A tryptophan on one of the target's helices sits in the middle of the binding site, with an arginine about a turn away and a threonine-rich loop further along the surface. The target is a zinc ribbon domain-containing protein from Nitrososphaerota, possibly just one domain of it, and the binder is a nanobody. All structures and binding outcomes here are a model's predictions, not measurements.

Target sequence: MNTCKLCDNTVENKGKFCIYHNNALDNLNSSYVIWKNRVDYIEREQYLKTLLEISTTGTLIKQVIMDELGR

Starting nanobody: EVQLQASGGGLVQAGGSLRLSCAASGRSISDYLMAWFRQAPGKEREFVTAIYGDSSIGSYTDSVKGRFTISRDNAKNTVYLEMNSLKPEDTAVYYCATLEFLFYGDGFYDSGEYYWGQGTQVTVSS

Here is the predicted structure of the unmutated complex.
Amino acid sequence: MNTCKLCDNTVENKGKFCIYHNNALDNLNSSYVIWKNRVDYIEREQYLKTLLEISTTGTLIKQVIMDELGR
Amino acid sequence: EVQLQASGGGLVQAGGSLRLSCAASGRSISDYLMAWFRQAPGKEREFVTAIYGDSSIGSYTDSVKGRFTISRDNAKNTVYLEMNSLKPEDTAVYYCATLEFLFYGDGFYDSGEYYWGQGTQVTVSS
Repeated sequence: MNTCKLCDNTVENKGKFCIYHNNALDNLNSSYVIWKNRVDYIEREQYLKTLLEISTTGTLIKQVIMDELGR
Repeated sequence: EVQLQASGGGLVQAGGSLRLSCAASGRSISDYLMAWFRQAPGKEREFVTAIYGDSSIGSYTDSVKGRFTISRDNAKNTVYLEMNSLKPEDTAVYYCATLEFLFYGDGFYDSGEYYWGQGTQVTVSS
């Protein structure tokens, strides 16, 4: 696949996403580890849904979240 | 710059109920992680539950699941902890706390440490 699953940019290497959405996914995953430590455990789906409700969550993060949730 | 005031503690018999309040001033709580912690004598402060944004996170430490409920009233800039079916082991000083802990755009921000309010004593007699 030459085009990112979530936008018109070129995929990074042979993956699903462009560099911008891969960076967003990386940030989403690393912050999930921090979230679990702060709130004594949160299931990933609950974490993702909570971020969708926060007004400051950026578009790239939301797109990666929606892809994971099958939306 | 945010100030947190926990209240509503007291002495209650086992099986009873209490509702704690955490009033915030200085800024709105809608953009912050708000949490309840407790500290029993001789023990470390432990996480109880948290709420974030417009939704309940629903995370509760195992010992309080099904008995405690966190909620928020944005009009009053206040977070609540409803405690039901109280047990003597729930006896502790209860603290509310806040953390700036969110995405701004596509970058994650973590203020690093909780900001603590004054605690309120809950004593559950057998």

Residues are numbered sequentially along each chain, not by an antibody scheme. At the start, the binder's CDR2 loop lies against target Trp35 and the stretch from Tyr41 to Ile54, while CDR3 reaches from target Arg38 to the loop around Thr56. Each round alters the template, the best design so far, and its substitutions carry forward only if predicted binding improves.

What happens when binder Asp31 goes to Asn in CDR1, with Phe101 to Tyr and Phe108 to Ser in CDR3?

Result: Predicted affinity falls sharply. The model cannot place this variant reliably, so its contacts are unknown. In the template, Asp31 has no steady partner, but both phenylalanines rest on target Ile34 and Trp35. Adding a hydroxyl to one ring and removing the other plausibly spoils that hydrophobic fit.

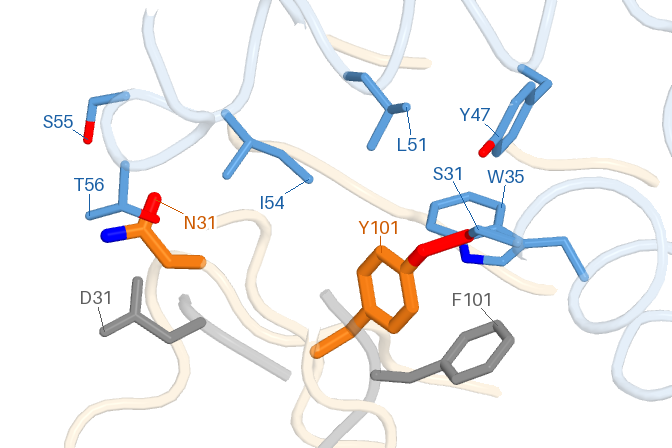
Binder Phe101 to Tyr and Asp31 to Asn, with target Trp35, Tyr47 and Leu51; old side chains are gray, new ones orange and target residues blue. Dashes in these pictures mark polar contacts in a single prediction; the text follows the consensus of the predictions, so the two can differ.

How does the binder fare with Tyr52 to Leu, Leu99 to Arg and Tyr104 to Asp?

Result: Predicted binding is essentially unchanged, and the template stays. Leu52 covers target Trp35, Thr50 and Ile54 just as tyrosine does, suggesting that this hydrophobic patch does not require a ring. Arg99 and Asp104 only graze the target, and binder Gly112 and Tyr114 lose their hydrogen bonds to target Arg38.

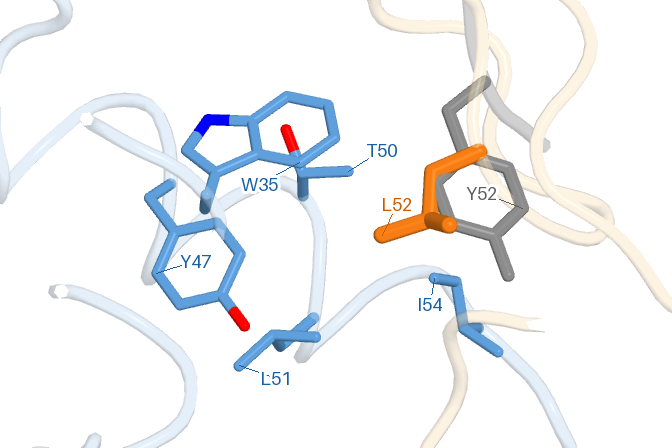
Binder Tyr52 to Leu, with target Trp35, Thr50 and Ile54.

What follows from binder Ser55 to Met, Ile57 to His and Gly105 to Asp?

Result: The variant is less likely to bind, by the model, and has no dependable placement. Methionine lacks the hydroxyl with which Ser55 bonds to target Glu53, and histidine alters the side chain lying on target Gln46. Gly105 pairs backbone to backbone with target Thr56 and Gly58, an approach that may leave little room for a side chain.

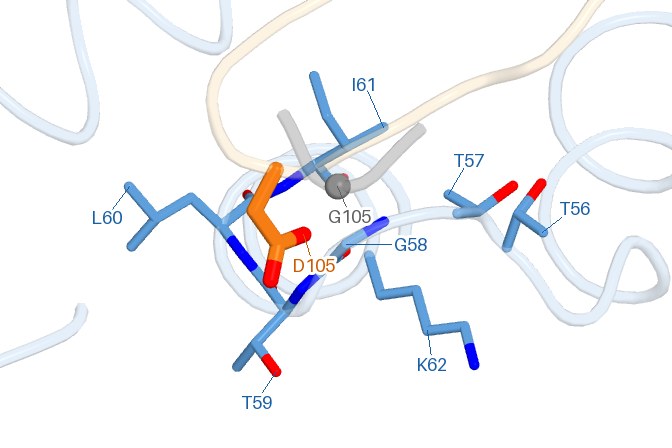
Binder Gly105 to Asp, laid onto the earlier design's pose, with target Thr56, Gly58 and Leu60.

What about binder Asp54 to His, Phe108 to Asn and Gly112 to Asp?

Result: Predicted affinity is far lower, and the binding mode is uncertain. Asp54 only brushes the target, while Gly112 bonds to target Arg38 through its backbone. Phe108 covers target Ser31, Ile34 and Trp35, so its loss is a suspect shared with the first round: a small polar side chain makes a poor cover for a largely nonpolar surface.

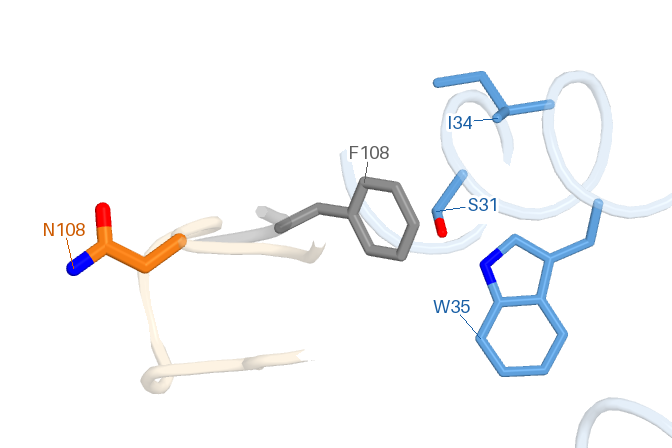
Binder Phe108 to Asn, with target Ser31, Ile34 and Trp35.

Where do binder Tyr52 to Leu, Ser59 to Phe and Gly112 to Pro lead?

Result: Predicted affinity rises, and this becomes the template. Ser59 offers a hydrogen bond to the backbone of target Tyr41, whereas Phe59 nestles among target Trp35, Ile42, Gln46, Tyr47 and Thr50. Leu52 keeps its predecessor's partners, and Pro112 keeps the backbone bond to target Arg38, which binder Ser111 now also engages. Burying the new ring is an appealing explanation, though its effect cannot be separated from the others.

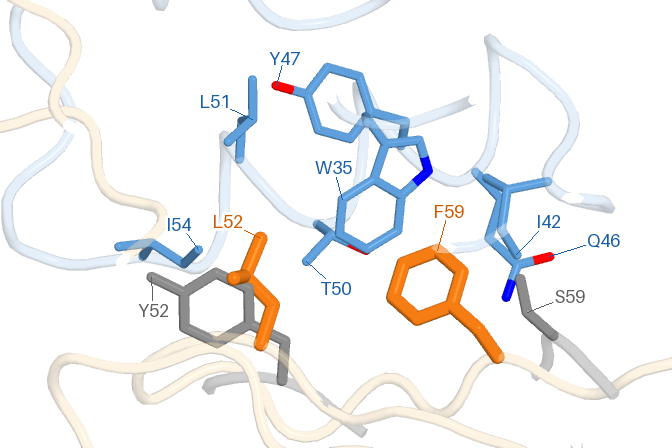
Binder Ser59 to Phe and Tyr52 to Leu, with target Trp35, Ile42, Tyr47 and Thr50.

What do binder Ser55 to Asn, Asp106 to Gln and Glu113 to Trp bring?

Result: Predicted binding is greatly reduced, with no trustworthy complex to inspect. Glu113 is peripheral and Ser55 bonds to target Glu53, but Asp106 hydrogen-bonds to the backbone of target Leu60 and Ile61. A short carboxylate suits neighbouring backbone NH groups, and the longer, neutral glutamine may not reproduce that fit.

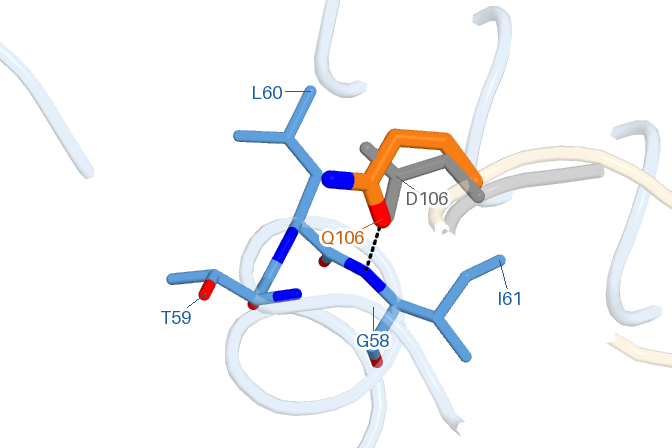
Binder Asp106 to Gln, with target Gly58, Thr59, Leu60 and Ile61.

What does binder Ser111 to Glu, in CDR3, do by itself?

Result: Predicted affinity drops steeply, and the model finds no convincing placement. Ser111 bonds to target Arg38 through its backbone, which glutamate could equally supply. The contacts do not explain the loss.

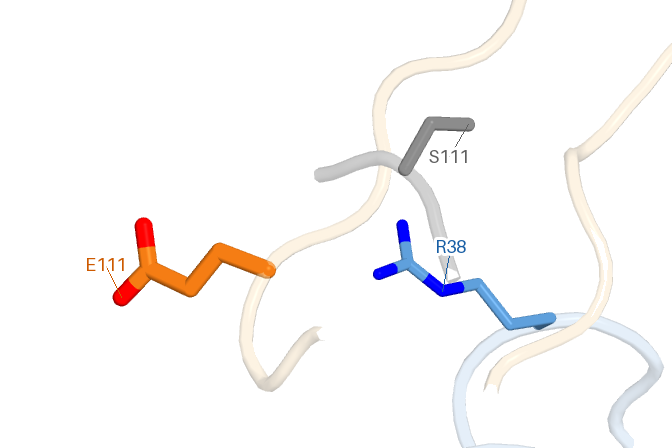
Binder Ser111 to Glu, laid onto the earlier design's pose, with target Arg38.

What does binder Gly107 to Asn, also in CDR3, do by itself?

Result: Predicted affinity is higher, and Asn107 joins the template. The glycine has no steady partner, and the asparagine merely brushes target Asn27. So faint a contact explains little, although replacing a flexible glycine might steady the loop between binder Asp106 and Phe108.

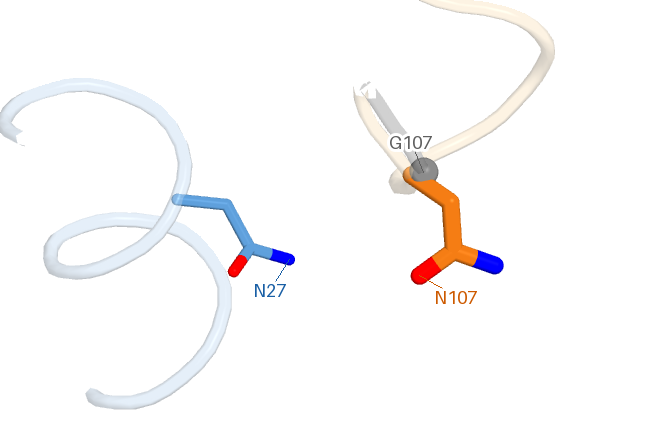
Binder Gly107 to Asn, with target Asn27.

How does CDR2 respond to binder Ile57 to Gln?

Result: Predicted affinity holds about level, so Ile57 stays. Isoleucine lies against target Gln46, Lys49, Thr50 and Glu53, while glutamine makes only glancing contact, and binder Ser55 loses its hydrogen bond to target Glu53. Hydrophobic packing on this polar stretch of helix seems to be worth little.

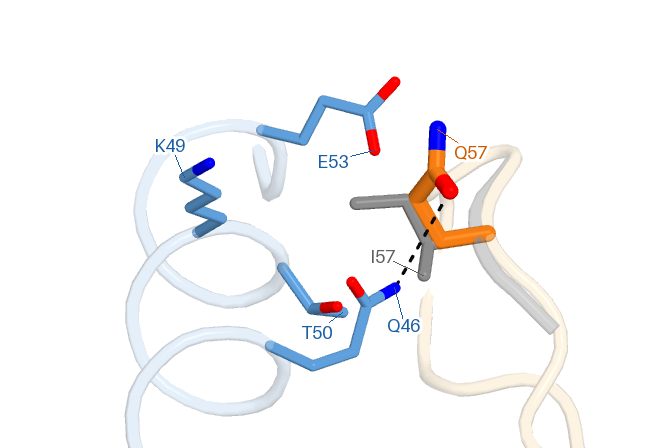
Binder Ile57 to Gln, with target Gln46, Lys49, Thr50 and Glu53.

What comes of binder Leu52 to Val, Ser55 to Thr and Leu102 to Arg?

Result: By the model, the variant is much less likely to bind. Val52 keeps leucine's partners, and Arg102 even gains a hydrogen bond to target Thr56. However, Thr55 leans on target Glu53 and Ile54 without serine's hydrogen bond, and binder Ser56 also loses its bonds to that glutamate. Two beta-branched side chains may seat CDR2 less well, but the cause is not isolated.

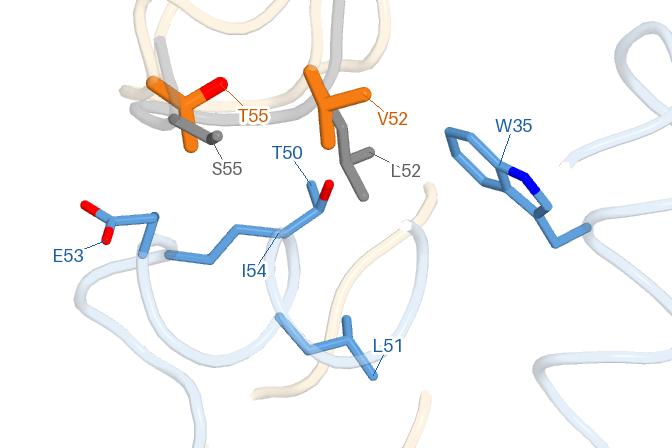
Binder Leu52 to Val and Ser55 to Thr, with target Trp35, Glu53 and Ile54.

What is the effect of binder Phe103 to Leu, in CDR3?

Result: Predicted affinity falls. Leucine still reaches target Asn27, Ser31, Leu51 and Ile61, and adds Leu28, but the backbone hydrogen bond to target Thr56 disappears. The larger, flat ring probably fills this pocket in a way that also positions the binder's backbone.

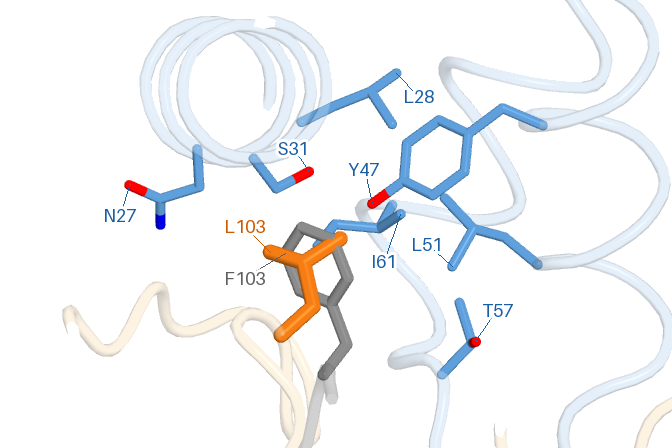
Binder Phe103 to Leu, with target Leu28, Ser31, Leu51 and Ile61.

What if binder Asp54 goes to Ser, Asp106 to Ile and Asp110 to Leu?

Result: Predicted affinity is much lower. Ser54 loses aspartate's hydrogen bonds to target Ser55. Ile106 touches target Ile61 but no longer bonds to the backbone there, and Leu110 rests on target Arg38 without the salt bridge. All three sites give up polar pairings, and nonpolar contact appears to be poor compensation.

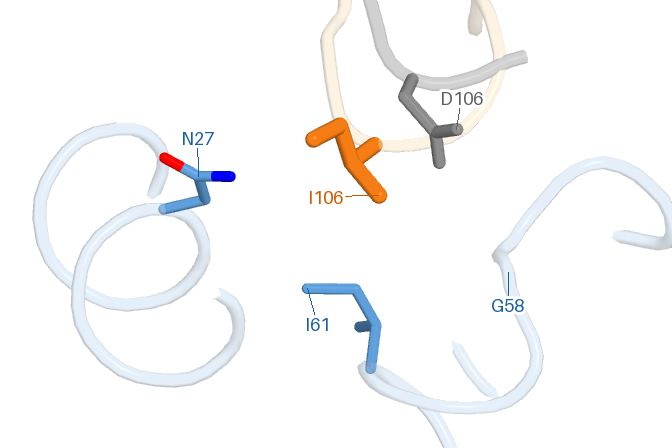
Binder Asp106 to Ile, with the old binder laid onto the new pose, beside target Asn27, Gly58 and Ile61.

How do binder Ser56 to Arg, Phe103 to Val and Tyr104 to Phe turn out?

Result: Predicted binding is heavily reduced. Arg56 keeps only the backbone bond to target Glu53, and Phe104 lies on target Thr56 as tyrosine does. Val103 retains its backbone bond and touches target Leu51, Ile54 and Thr57, but misses Asn27, Ser31 and Ile61. As with leucine, this is consistent with a pocket that prefers a larger side chain.

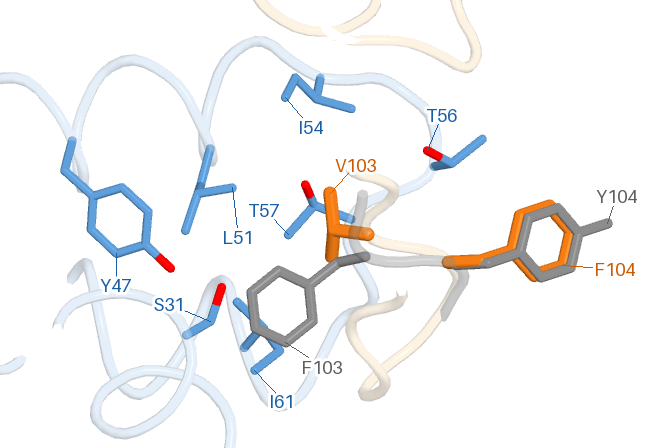
Binder Phe103 to Val and Tyr104 to Phe, with target Leu51, Thr56 and Ile61.

What does binder Ile57 to Thr change?

Result: Predicted binding is about the same, and the template stands. Threonine trades isoleucine's packing for a hydrogen bond to target Glu53, while binder Ser55 and Ser56 each lose one to that residue. Together with the glutamine variant, this suggests a tolerant position.

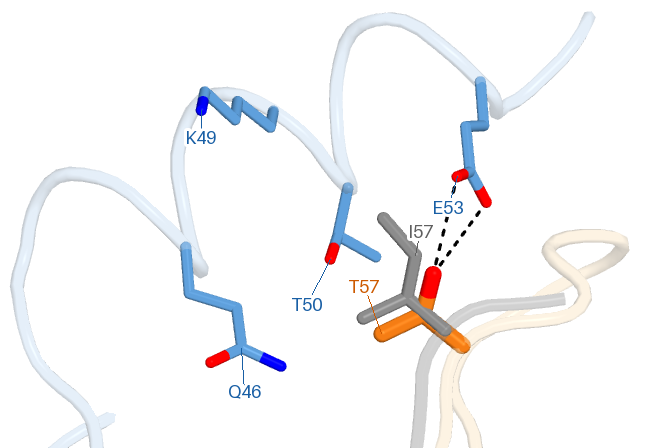
Binder Ile57 to Thr, with target Gln46, Lys49, Thr50 and Glu53.

And binder Leu102 to Pro, in CDR3?

Result: Predicted affinity falls a long way. Leucine only skims target Thr56, whereas proline turns toward target Trp35, Tyr47 and Leu51, and binder Asp54 loses its bonds to target Ser55. Proline's rigid backbone may reshape the loop between binder Phe101 and Phe103 at a cost that the extra packing cannot repay.

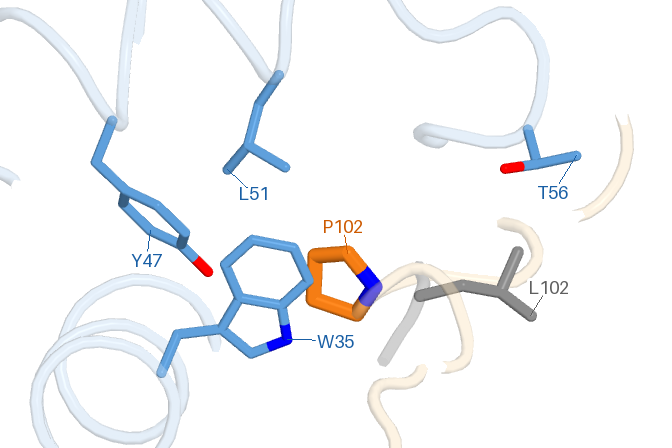
Binder Leu102 to Pro, with target Trp35, Tyr47, Leu51 and Thr56.

What happens with binder Leu102 to Arg, Tyr104 to Arg and Ser111 to Glu together?

Result: Predicted binding is improved, and all three enter the template. Arg102 has no steady partner, Arg104 has less contact with target Thr56 than tyrosine does, and Glu111 keeps the backbone bond to target Arg38. These contacts do not account for the gain. Glu111 fares badly alone on an earlier template, and Arg102 appears in a losing combination, so their effects seem to depend on the surrounding sequence.

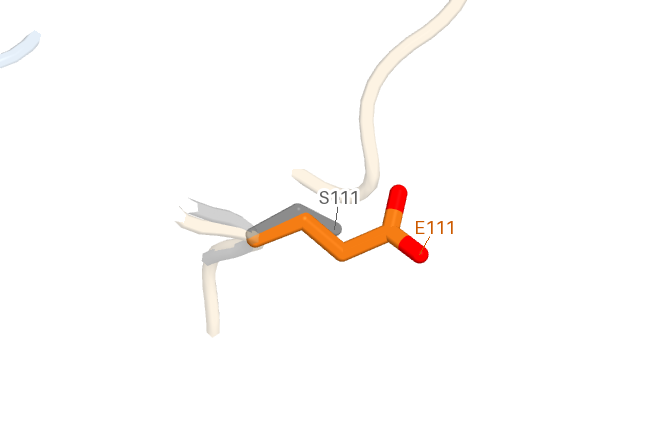
Binder Ser111 to Glu, with no target residue close enough to be drawn.

How does the design take binder Phe59 to Leu, Gly105 to Glu and Asp106 to Glu?

Result: The variant is far less likely to bind, by the model, which cannot settle on a complex. Leucine removes the ring beside target Trp35 and Tyr47. The glutamates add bulk where the binder closely follows the target backbone from Thr56 to Ile61, so keeping the charge at position 106 may not be enough.

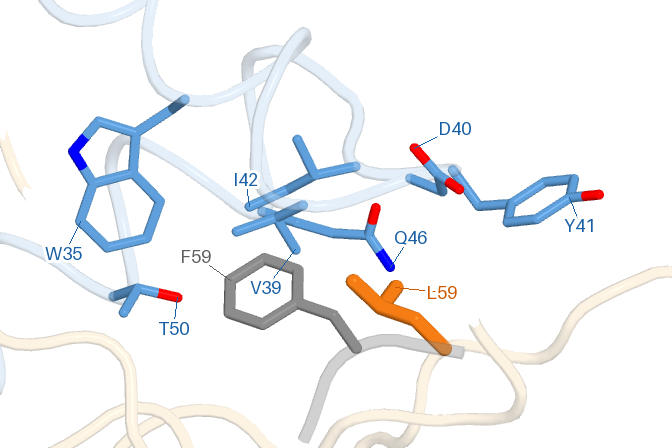
Binder Phe59 to Leu, with target Trp35, Tyr41, Gln46 and Thr50.

What results from binder Leu52 to Phe, Phe101 to Ile and Asp106 to Leu?

Result: Predicted affinity is far lower, and the new contacts cannot be read reliably. Phe52 enlarges a side chain beside target Trp35, and Ile101 removes a ring from target Ile34, Trp35 and Tyr47. Leucine's side chain cannot make the hydrogen bonds of Asp106 to the backbone of target Thr59, Leu60 and Ile61, a likely contributor.

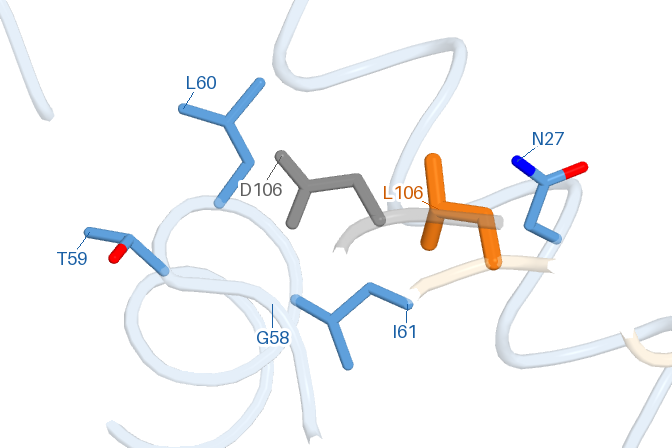
Binder Asp106 to Leu, with target Thr59, Leu60 and Ile61.

What of binder Leu52 to Phe, Phe59 to Ser and Glu111 to Ser?

Result: Predicted affinity falls markedly. Ser111 keeps the backbone bond to target Arg38, but Phe52 loses touch with target Trp35, and Ser59 only grazes the hollow that phenylalanine fills. Thinner coverage of the tryptophan is a plausible cause.

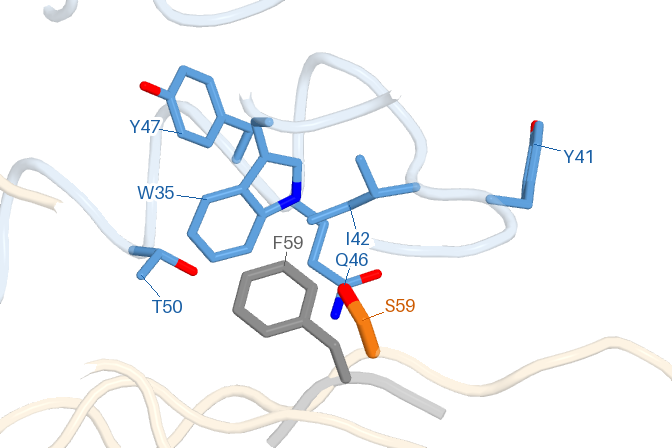
Binder Phe59 to Ser, with target Trp35, Tyr41, Tyr47 and Thr50.

The best design is therefore the template from round sixteen, carrying Tyr52 to Leu, Ser59 to Phe, Leu102 to Arg, Tyr104 to Arg, Gly107 to Asn, Ser111 to Glu and Gly112 to Pro. Its predicted affinity is far higher than that of the starting nanobody, and its interface is modelled with confidence.

Final nanobody: EVQLQASGGGLVQAGGSLRLSCAASGRSISDYLMAWFRQAPGKEREFVTAILGDSSIGFYTDSVKGRFTISRDNAKNTVYLEMNSLKPEDTAVYYCATLEFRFRGDNFYDEPEYYWGQGTQVTVSS

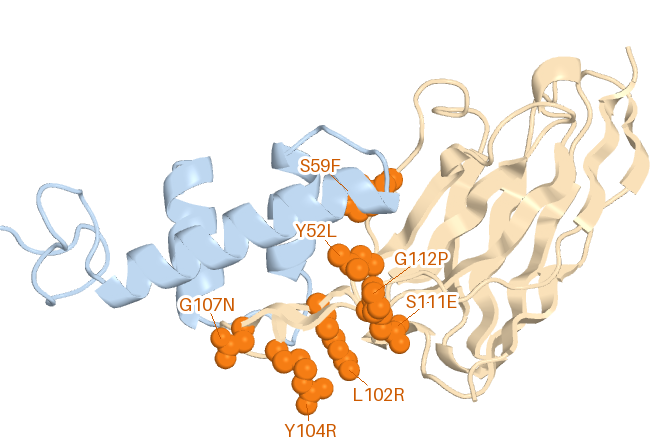
The whole final complex, with the target pale blue, the binder pale orange and the side chains that differ from the start as orange spheres.

The predictions favor a binder that covers target Trp35 and its neighbours with hydrophobic side chains, here Leu52, Phe59, Phe101 and Phe108, and fills the pocket by target Leu51 and Ile61 with Phe103. They also favor binder Gly105 and Asp106 against the target's loop backbone, Asp110 opposite target Arg38, and small polar residues at binder positions 54 to 56 facing target Glu53 and Ser55. Much of this rests on combined substitutions, while the preferences for Phe103 and Asn107, and the tolerance at binder position 57, come from single ones. In the binder, the predictions argue against shrinking the phenylalanines, putting proline at 102, adding a side chain at 105, or exchanging the interface aspartates for longer or nonpolar residues.